# Designing a minibinder for ribonuclease VapC

How can a small helical protein cover a patch of greasy side chains while also accommodating the charged residues around it? That is the problem posed by this site on ribonuclease VapC from Solirubrobacterales. Structures and outcomes here are all computed, with no measurement of affinity behind them.

Target: MGVALLDSSVVIAFLNGDDALHRAADRTVREVAREHGLAVSAVTIAEVLTGAKLGHHDETIMRRFLSEIVGARFPVEEQVAERAAELRAANRALRTPDALILATGDLHADVVVTGDAGWAKVRDVGCAIVAIDG

Starting binder, 92 residues: MTKEEYKELFEKKNKEFKELVEEFNKIPKGKPEEKKKVIEDMKNIVIDMQIIYGLLADSKDDEAYIKKMKAIIELNEKKIEELEKLLEKENQ

Folding the sequences together gives this model.
């Protein structure tokens, strides 16, 4: 059994039926959940809850998913930060929040599921990257 | 979490829902805020069950179980509505 790490765009799209990527996220999350435990980074938690607190998404549904359904919530420990720095050095356009999620995936997951197709081009990531298709 | 583990989680959530119904029924009249808190907890459990249903709903080899899950969720939603109406009547 593997681990599938979800980024914030996937969590939002999966739980929000009005999201333009809802059907793609729904299909992909269900597919990865067949063989993987679902996980998120603390960075993803921060991003999802920020949007909810700004009124962009339903906070209750997001909190229930993150606390009750997701099997693992990975902190940003020093090892993750160090790996993120290596990824940023190798990928100069990569922003710190994205690097932290990808580093979490590299260290703790078998696949990262993302709404950002550009992540498939990130160099030196040691796990699979699956972009949801619109 | 495997498909069987999600089914187990769904069953656990349904058990918790039934326990909340019993808790609601034990709270005396004149304590509407305590009853409202239990209803909110019941609604959160239904949300959890709906999310699990969404993770499993496309499983063709378990169509009967998936249909049962949906029926249980609908029954629990109706129970919440019933208890909300009872609480409204108690406060009048």
């Amino acid at each position: 059994m593997g681990v599938a790490l979800l980024d914030s765009s996937v969590v939002i799209a999966f739980l929000n039926g009005d999201d333009a990527l809802h059907r793609a996220a729904d299909r992909t999350v269900r597919e990865v959940a067949r063989e993987h435990g679902l996980a998120v980074s603390a960075v993803t938690i921060a991003e999802v809850l920020t949007g909810a607190k700004l009124g962009h998404h339903d906070e209750t549904i997001m909190r229930r998913f993150l606390s009750e359904i997701v099997g693992a919530r990975f902190p940003v420990e020093e090892q993750v930060a160090e790996r993120a720095a290596e990824l940023r050095a190798a990928n100069r356009a990569l922003r710190t929040p994205d690097a932290l999620i990808l580093a979490t995936g590299d260290l703790h997951a078998d696949v990262v599921v993302t709404g950002d197709a550009g992540w498939a081009k990130v160099r030196d990531v040691g796990c699979a990257i699956v972009a949801i298709d619109g | 979490m495997t498909k069987e583990e999600y089914k187990e989680l769904f069953e656990k959530k349904n058990k918790e829902f039934k326990e909340l119904v019993e808790e609601f029924n034990k709270i005396p009249k004149g304590k509407p805020e305590e009853k409202k808190k239990v209803i909110e907890d019941m609604k959160n459990i239904v949300i959890d069950m709906q999310i699990i249903y969404g993770l499993l709903a496309d499983s063709k080899d378990d169509e009967a179980y998936i249909k049962k899950m949906k029926a249980i969720i609908e029954l629990n939603e109706k129970k919440i509505e019933e208890l909300e109406k009872l609480l409204e009547k108690e406060n009048q």

The target's Phe14, Leu15, Ile61, Phe65 and Ile69 form the patch, flanked by Arg30, Arg34, Arg64 and Glu68. The binder meets it mainly with its second helix. Each trial makes several substitutions in the running best, initially the starting binder.

## Trial 1: M1T, E5L, I51V, L55P

In the binder's second helix, Ile51 rests against target Leu15, Phe65 and Ile69, and Leu55 against Phe14. Binder Met1 and Glu5 only graze the target. What happens when all four change?

Prediction: Binding is much weaker, with no reliable complex. Valine shortens a hydrophobic contact, and proline probably disturbs the helix.

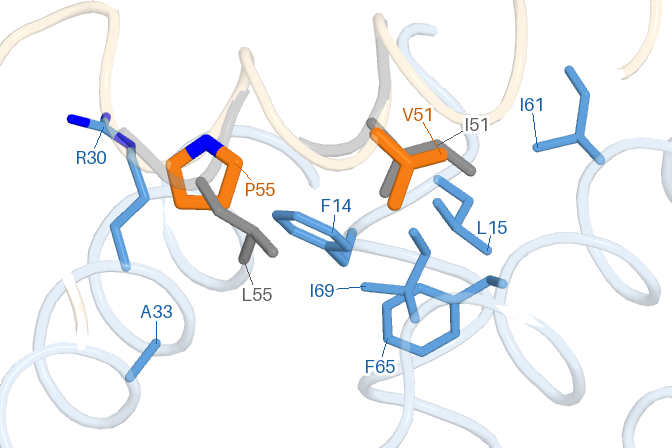
I51V and L55P overlaid on the earlier pose near target Phe14 and Phe65, with old side chains gray, new ones orange and target residues blue, as in all close-ups. Here and below, any dashes link polar atoms that lie close in one sampled model; the text counts only contacts that most of the models share.

## Trial 2: M1L, L55V, D58S

Binder Asp58, in a loop, forms a salt bridge with target Arg30. Can serine serve there, with valine replacing Leu55 against target Phe14 and leucine replacing the peripheral Met1?

Prediction: This is a far poorer binder, lacking a dependable pose. Serine has no charge, and valine may fall short of the patch.

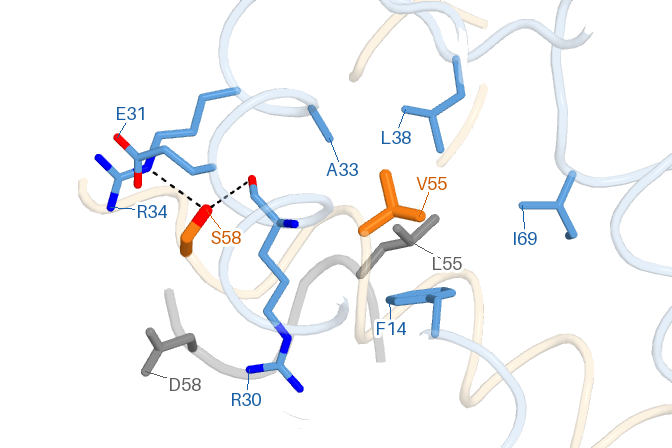
L55V and D58S with target Phe14, Arg30 and Arg34.

## Trial 3: L9R, N44S, I45T

Binder Leu9, in the first helix, brushes target Glu68 and Ile69. Binder Asn44 leans on target Arg64, which Ile45 just reaches. How does a more polar trio fare?

Prediction: Binding is far weaker, and the placement is uncertain. Losing two hydrophobic side chains may loosen the binder's helices.

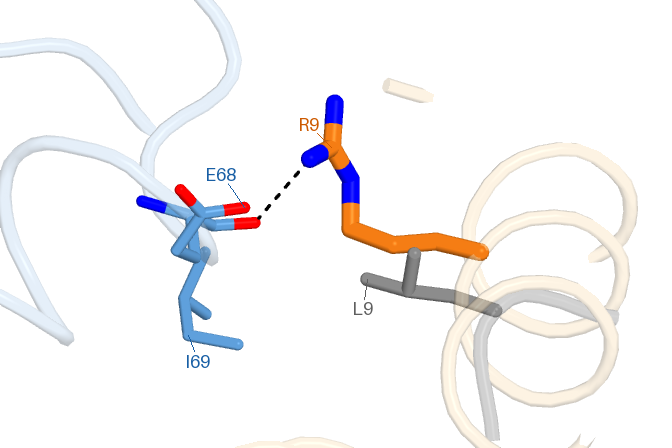
L9R beside target Glu68 and Ile69.

## Trial 4: M1W, Y6W, D48M

Binder Asp48 pairs with target Arg64 but lies against the like-charged Glu68. Binder Met1 and Tyr6 skim target Leu38 and Ile69. What do methionine and two tryptophans do?

Prediction: They give a much poorer binder with no settled pose. A salt bridge is given up, and the large rings may crowd the edge.

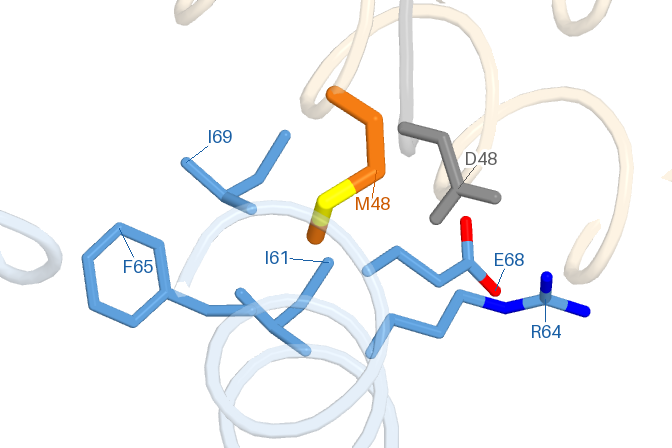
D48M among target Ile61, Arg64, Glu68 and Ile69.

## Trial 5: I52R, G54S, D58I

Binder Ile52 contacts target Ile69, Gly54 grazes target Asp26 and Arg30, and binder Asp58 bridges to that arginine. What follows from exchanging these three?

Prediction: Binding weakens sharply, and no convincing complex forms. A charge beside target Ile69 and the loss of one beside Arg30 could both hurt.

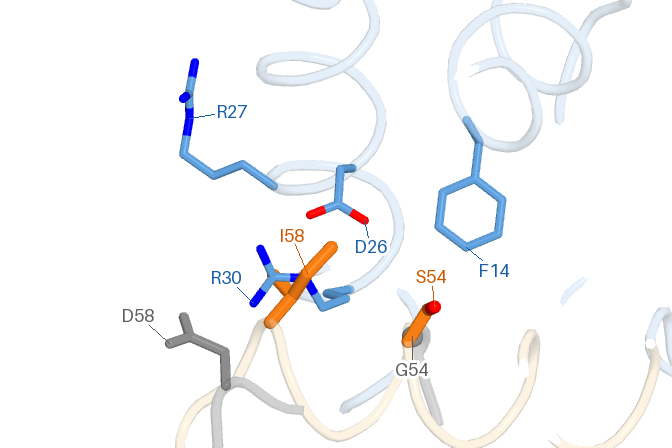
D58I and G54S overlaid on the earlier pose near target Asp26 and Arg30.

## Trial 6: E5I, L9M, G54E, L55Y

Binder Glu5, Leu9 and Gly54 make glancing contacts, while Leu55 meets target Phe14. Does a set that includes tyrosine suit this surface?

Prediction: The variant is a far poorer binder, with an unreliable pose. Tyrosine's hydroxyl may be awkward in the patch, and Glu54 could repel target Asp26.

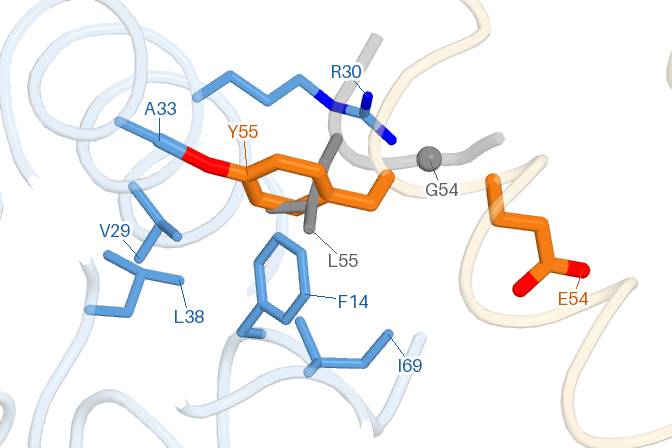
L55Y and G54E with target Phe14, Arg30 and Leu38.

## Trial 7: M1W, L9K, I52Q

Binder Met1, Leu9 and Ile52 all reach target Ile69, the last most firmly. What if it meets tryptophan, lysine and glutamine?

Prediction: Binding is much weaker, without a trustworthy pose. Polar neighbors probably cover this isoleucine badly.

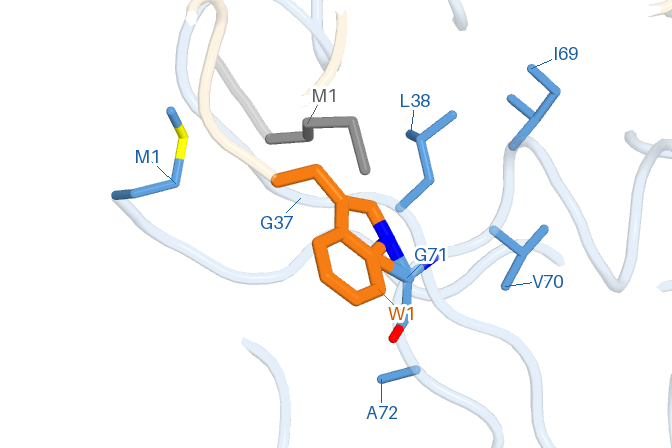
M1W near target Leu38 and Ile69.

## Trial 8: D41N, D48I, L55F

Binder Asp41 makes no steady contact, Asp48 lies by target Arg64 and Glu68, and Leu55 touches target Phe14. How do an amide, a branched chain and a ring compare?

Prediction: Binding is stronger, and this becomes the running best. Binder Ile48 nestles against target Ile61, Arg64 and Ile69, while Phe55 spans target Phe14, Val29, Arg30, Ala33, Leu38 and Ile69. Binder Met1 settles onto target Ile69, and Ile51 trades target Leu15 for Phe14. Wider hydrophobic burial and relief from Glu68's charge likely outweigh the lost salt bridge, though no substitution is tested alone.

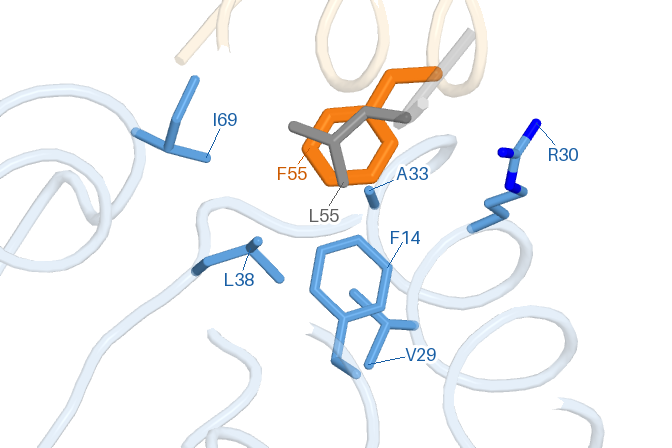
L55F with target Phe14, Val29, Ala33, Leu38 and Ile69.

## Trial 9: N44H, I47H, A57E

Binder Asn44 now only skims target Thr60, Ile61 and Arg64. Binder Ile47 contacts target Ile61, and Ala57 has no steady partner. What do two histidines and a glutamate bring?

Prediction: A better binder results, and all three are kept. Binder His44 hydrogen-bonds to target Asp58 and lies against Thr60 and Ile61. Binder His47 covers target Leu15 and Ile61, and Glu57 forms a salt bridge with target Arg30. Histidine, both flat and polar, plausibly suits the patch's border.

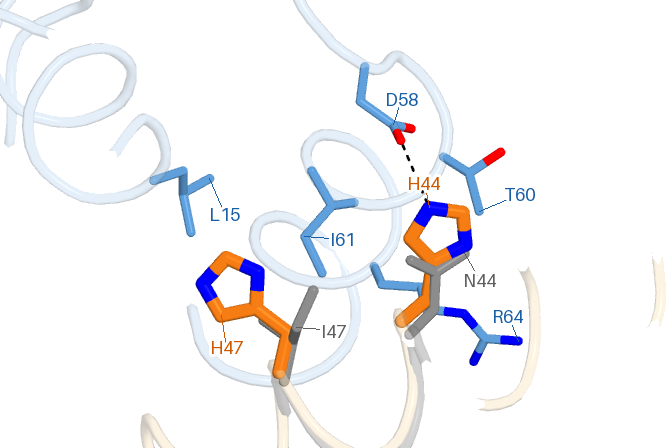
N44H and I47H with target Leu15, Asp58, Thr60 and Ile61.

## Trial 10: H47E, I51Q, G54Y

Binder His47 covers target Leu15 and Ile61, Ile51 meets target Phe14 and Ile69, and Gly54 grazes target Arg30. How do glutamate, glutamine and tyrosine fit?

Prediction: Binding is far weaker, with no dependable arrangement. Burying an acid and an amide against hydrophobic residues is probably costly.

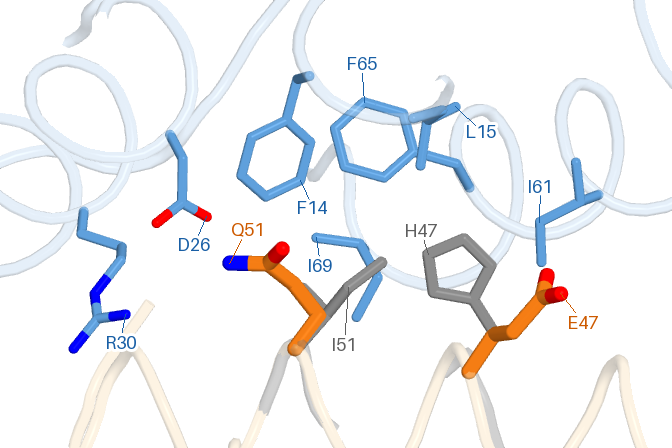
I51Q and H47E overlaid on the earlier pose near target Phe14, Leu15 and Ile61.

## Trial 11: H44N, I48G, I51G, I66V

Binder His44 bonds to target Asp58, while Ile48 and Ile51 share target Ile69. Binder Ile66, in the third helix, has no steady target contact. What if all four shrink?

Prediction: This is a much poorer binder whose pose is unresolved. Two glycines likely hollow out the interface and destabilize the helix.

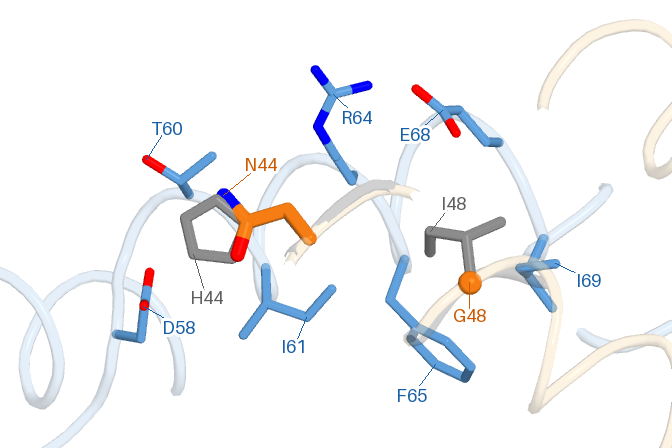
H44N and I48G overlaid on the earlier pose near target Asp58, Ile61 and Arg64.

## Trial 12: P32I, E40Q, I45V, E84N

Binder Pro32, Glu40 and Glu84 lack steady target contacts, and Ile45 just brushes target Arg64. Do these positions matter?

Prediction: Binding is stronger, so all four carry forward. Binder Gln40 grazes target Asp58, Val45 still brushes Arg64, and binder Glu16 gains a salt bridge with that arginine. Removing a negative charge near target Asp58 may help, but the contacts explain the gain only partly.

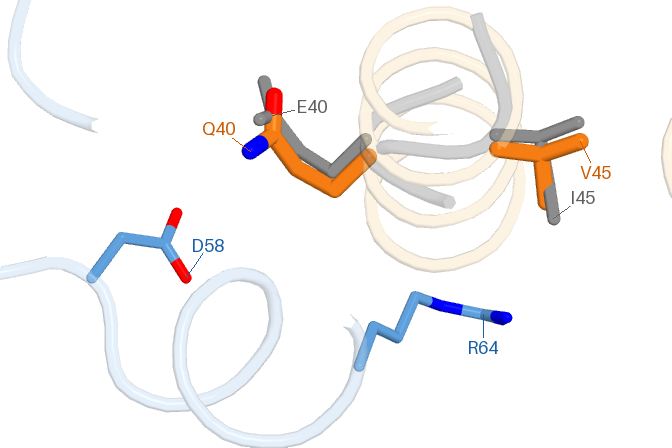
I45V and E40Q with target Asp58 and Arg64.

## Trial 13: N25L, Q50R, D61E, Y65F

Binder Asn25, Gln50, Asp61 and Tyr65 are scattered along the chain, none in steady contact with the target. What does replacing them do?

Prediction: Binding is essentially unchanged, and the running best stays. The replacements make no lasting target contacts either, which probably explains it.

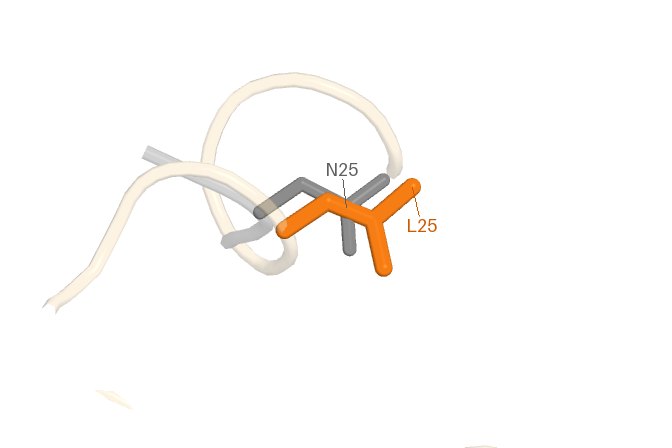
N25L, with no target residue near enough to draw.

## Trial 14: T2I, Y6A, I48L, D58M

Binder Ile48 contacts target Ile61, Arg64 and Ile69, and binder Asp58 now pairs with target Arg34. Binder Thr2 and Tyr6 touch the target lightly. How do four nonpolar replacements fare?

Prediction: They make a poorer binder. Binder Leu48 and Ile51 both miss target Ile69, and the light contacts vanish. Binder Met58 lies against target Arg30 and Arg34 but cannot form a salt bridge. These losses probably add up.

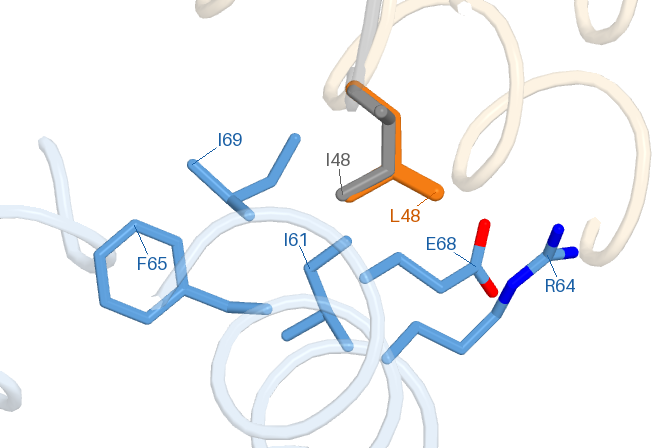
I48L with target Ile61, Arg64 and Ile69.

## Trial 15: Q40N, H47T, I48H, F55Y

Binder Gln40 grazes target Asp58, His47 and Ile48 share target Ile61, and Phe55 fills the hollow around target Phe14 and Leu38. What does this polar set do?

Prediction: Binding is much weaker, with no credible pose. Histidine at 48 and a hydroxyl at 55 may both be buried without partners.

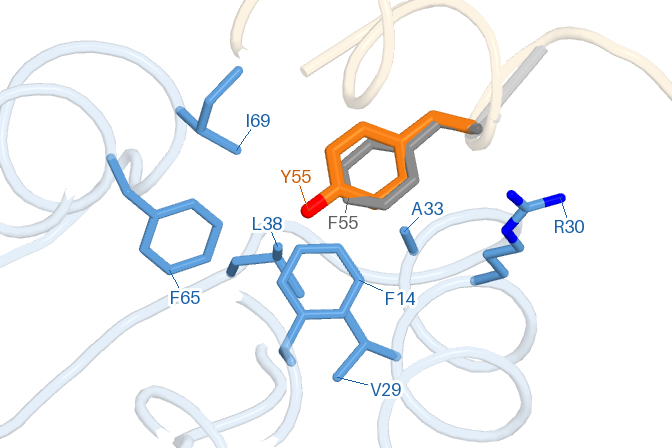
F55Y overlaid on the earlier pose near target Phe14, Val29 and Leu38.

## Trial 16: K13R, E16F, F55Y, E57L

Binder Lys13, Glu16 and Glu57 pair with target Glu68, Arg64 and Arg30 respectively, while Phe55 occupies the hollow by target Phe14. What happens when all are replaced?

Prediction: The result is a far poorer binder that cannot be placed reliably. Two acids are lost, and tyrosine may again suit the hollow badly.

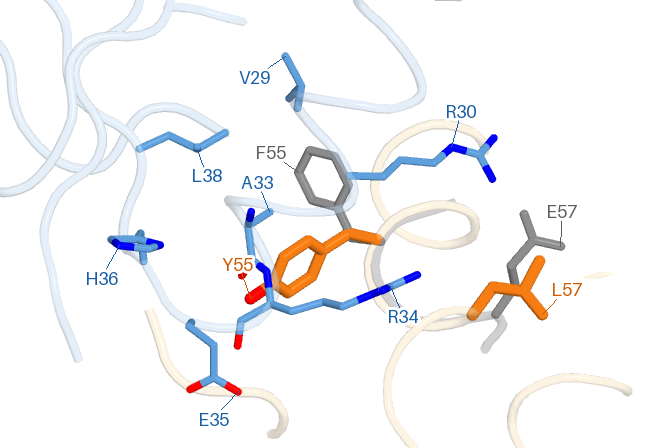
F55Y and E57L overlaid on the earlier pose near target Arg30, Arg34 and Leu38.

## Trial 17: K13R, H47F, I48F

Binder Lys13 pairs with target Glu68 close to Arg64, while His47 and Ile48 flank target Ile61. How do arginine and two phenylalanines compare?

Prediction: Binding is far weaker. Binder Arg13 and Phe47 keep the old contacts, and Phe48 adds target Phe65. However, binder His44 no longer rests against target Asp58, and Ile51 loses target Ile69. The rings may displace their neighbors, though the contacts hardly explain so large a drop.

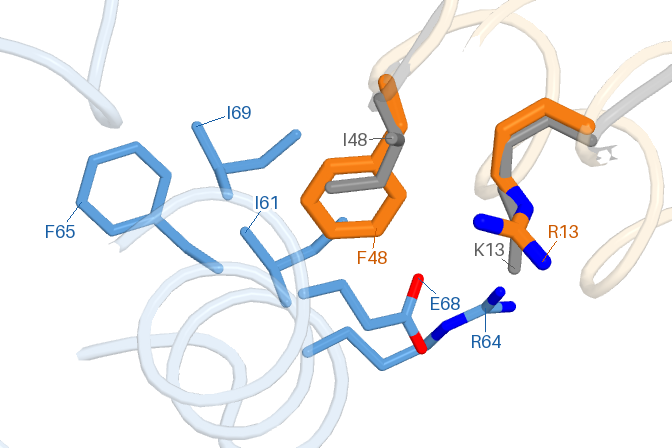
I48F and K13R with target Arg64, Phe65 and Glu68.

## What this target wants

The best design comes from trial 12 and also carries the substitutions of trials 8 and 9. It is a far better predicted binder than the start, with a confidently modelled interface.

Final binder: MTKEEYKELFEKKNKEFKELVEEFNKIPKGKIEEKKKVIQNMKHVVHIMQIIYGFLEDSKDDEAYIKKMKAIIELNEKKIEELNKLLEKENQ

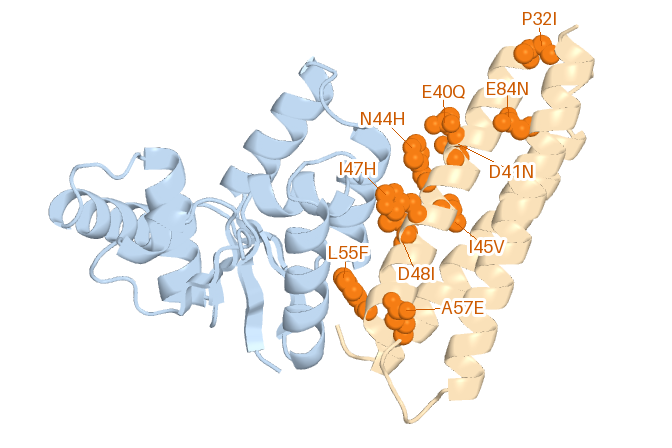
The final complex, with the target pale blue, the binder pale orange and side chains that differ from the start as orange spheres.

The predictions favor a hydrophobic center on the binder's second helix. Isoleucines at 48, 51 and 52 converge on target Ile69, and Phe55 fills the hollow by target Phe14. At the border, they favor binder His44 bonding to target Asp58 and His47 covering target Leu15 and Ile61. Complementary charges complete the rim: binder Lys13, Glu16, Glu57 and Asp58 face target Glu68, Arg64, Arg30 and Arg34 respectively.

The predictions disfavor polar residues, glycine or proline in that center, tyrosine at 55, and removal of the rim's acids. Greasiness alone seems insufficient, since variants with methionine, leucine or phenylalanine at 48 all fare worse. Because substitutions always come in groups, each of these preferences remains an inference.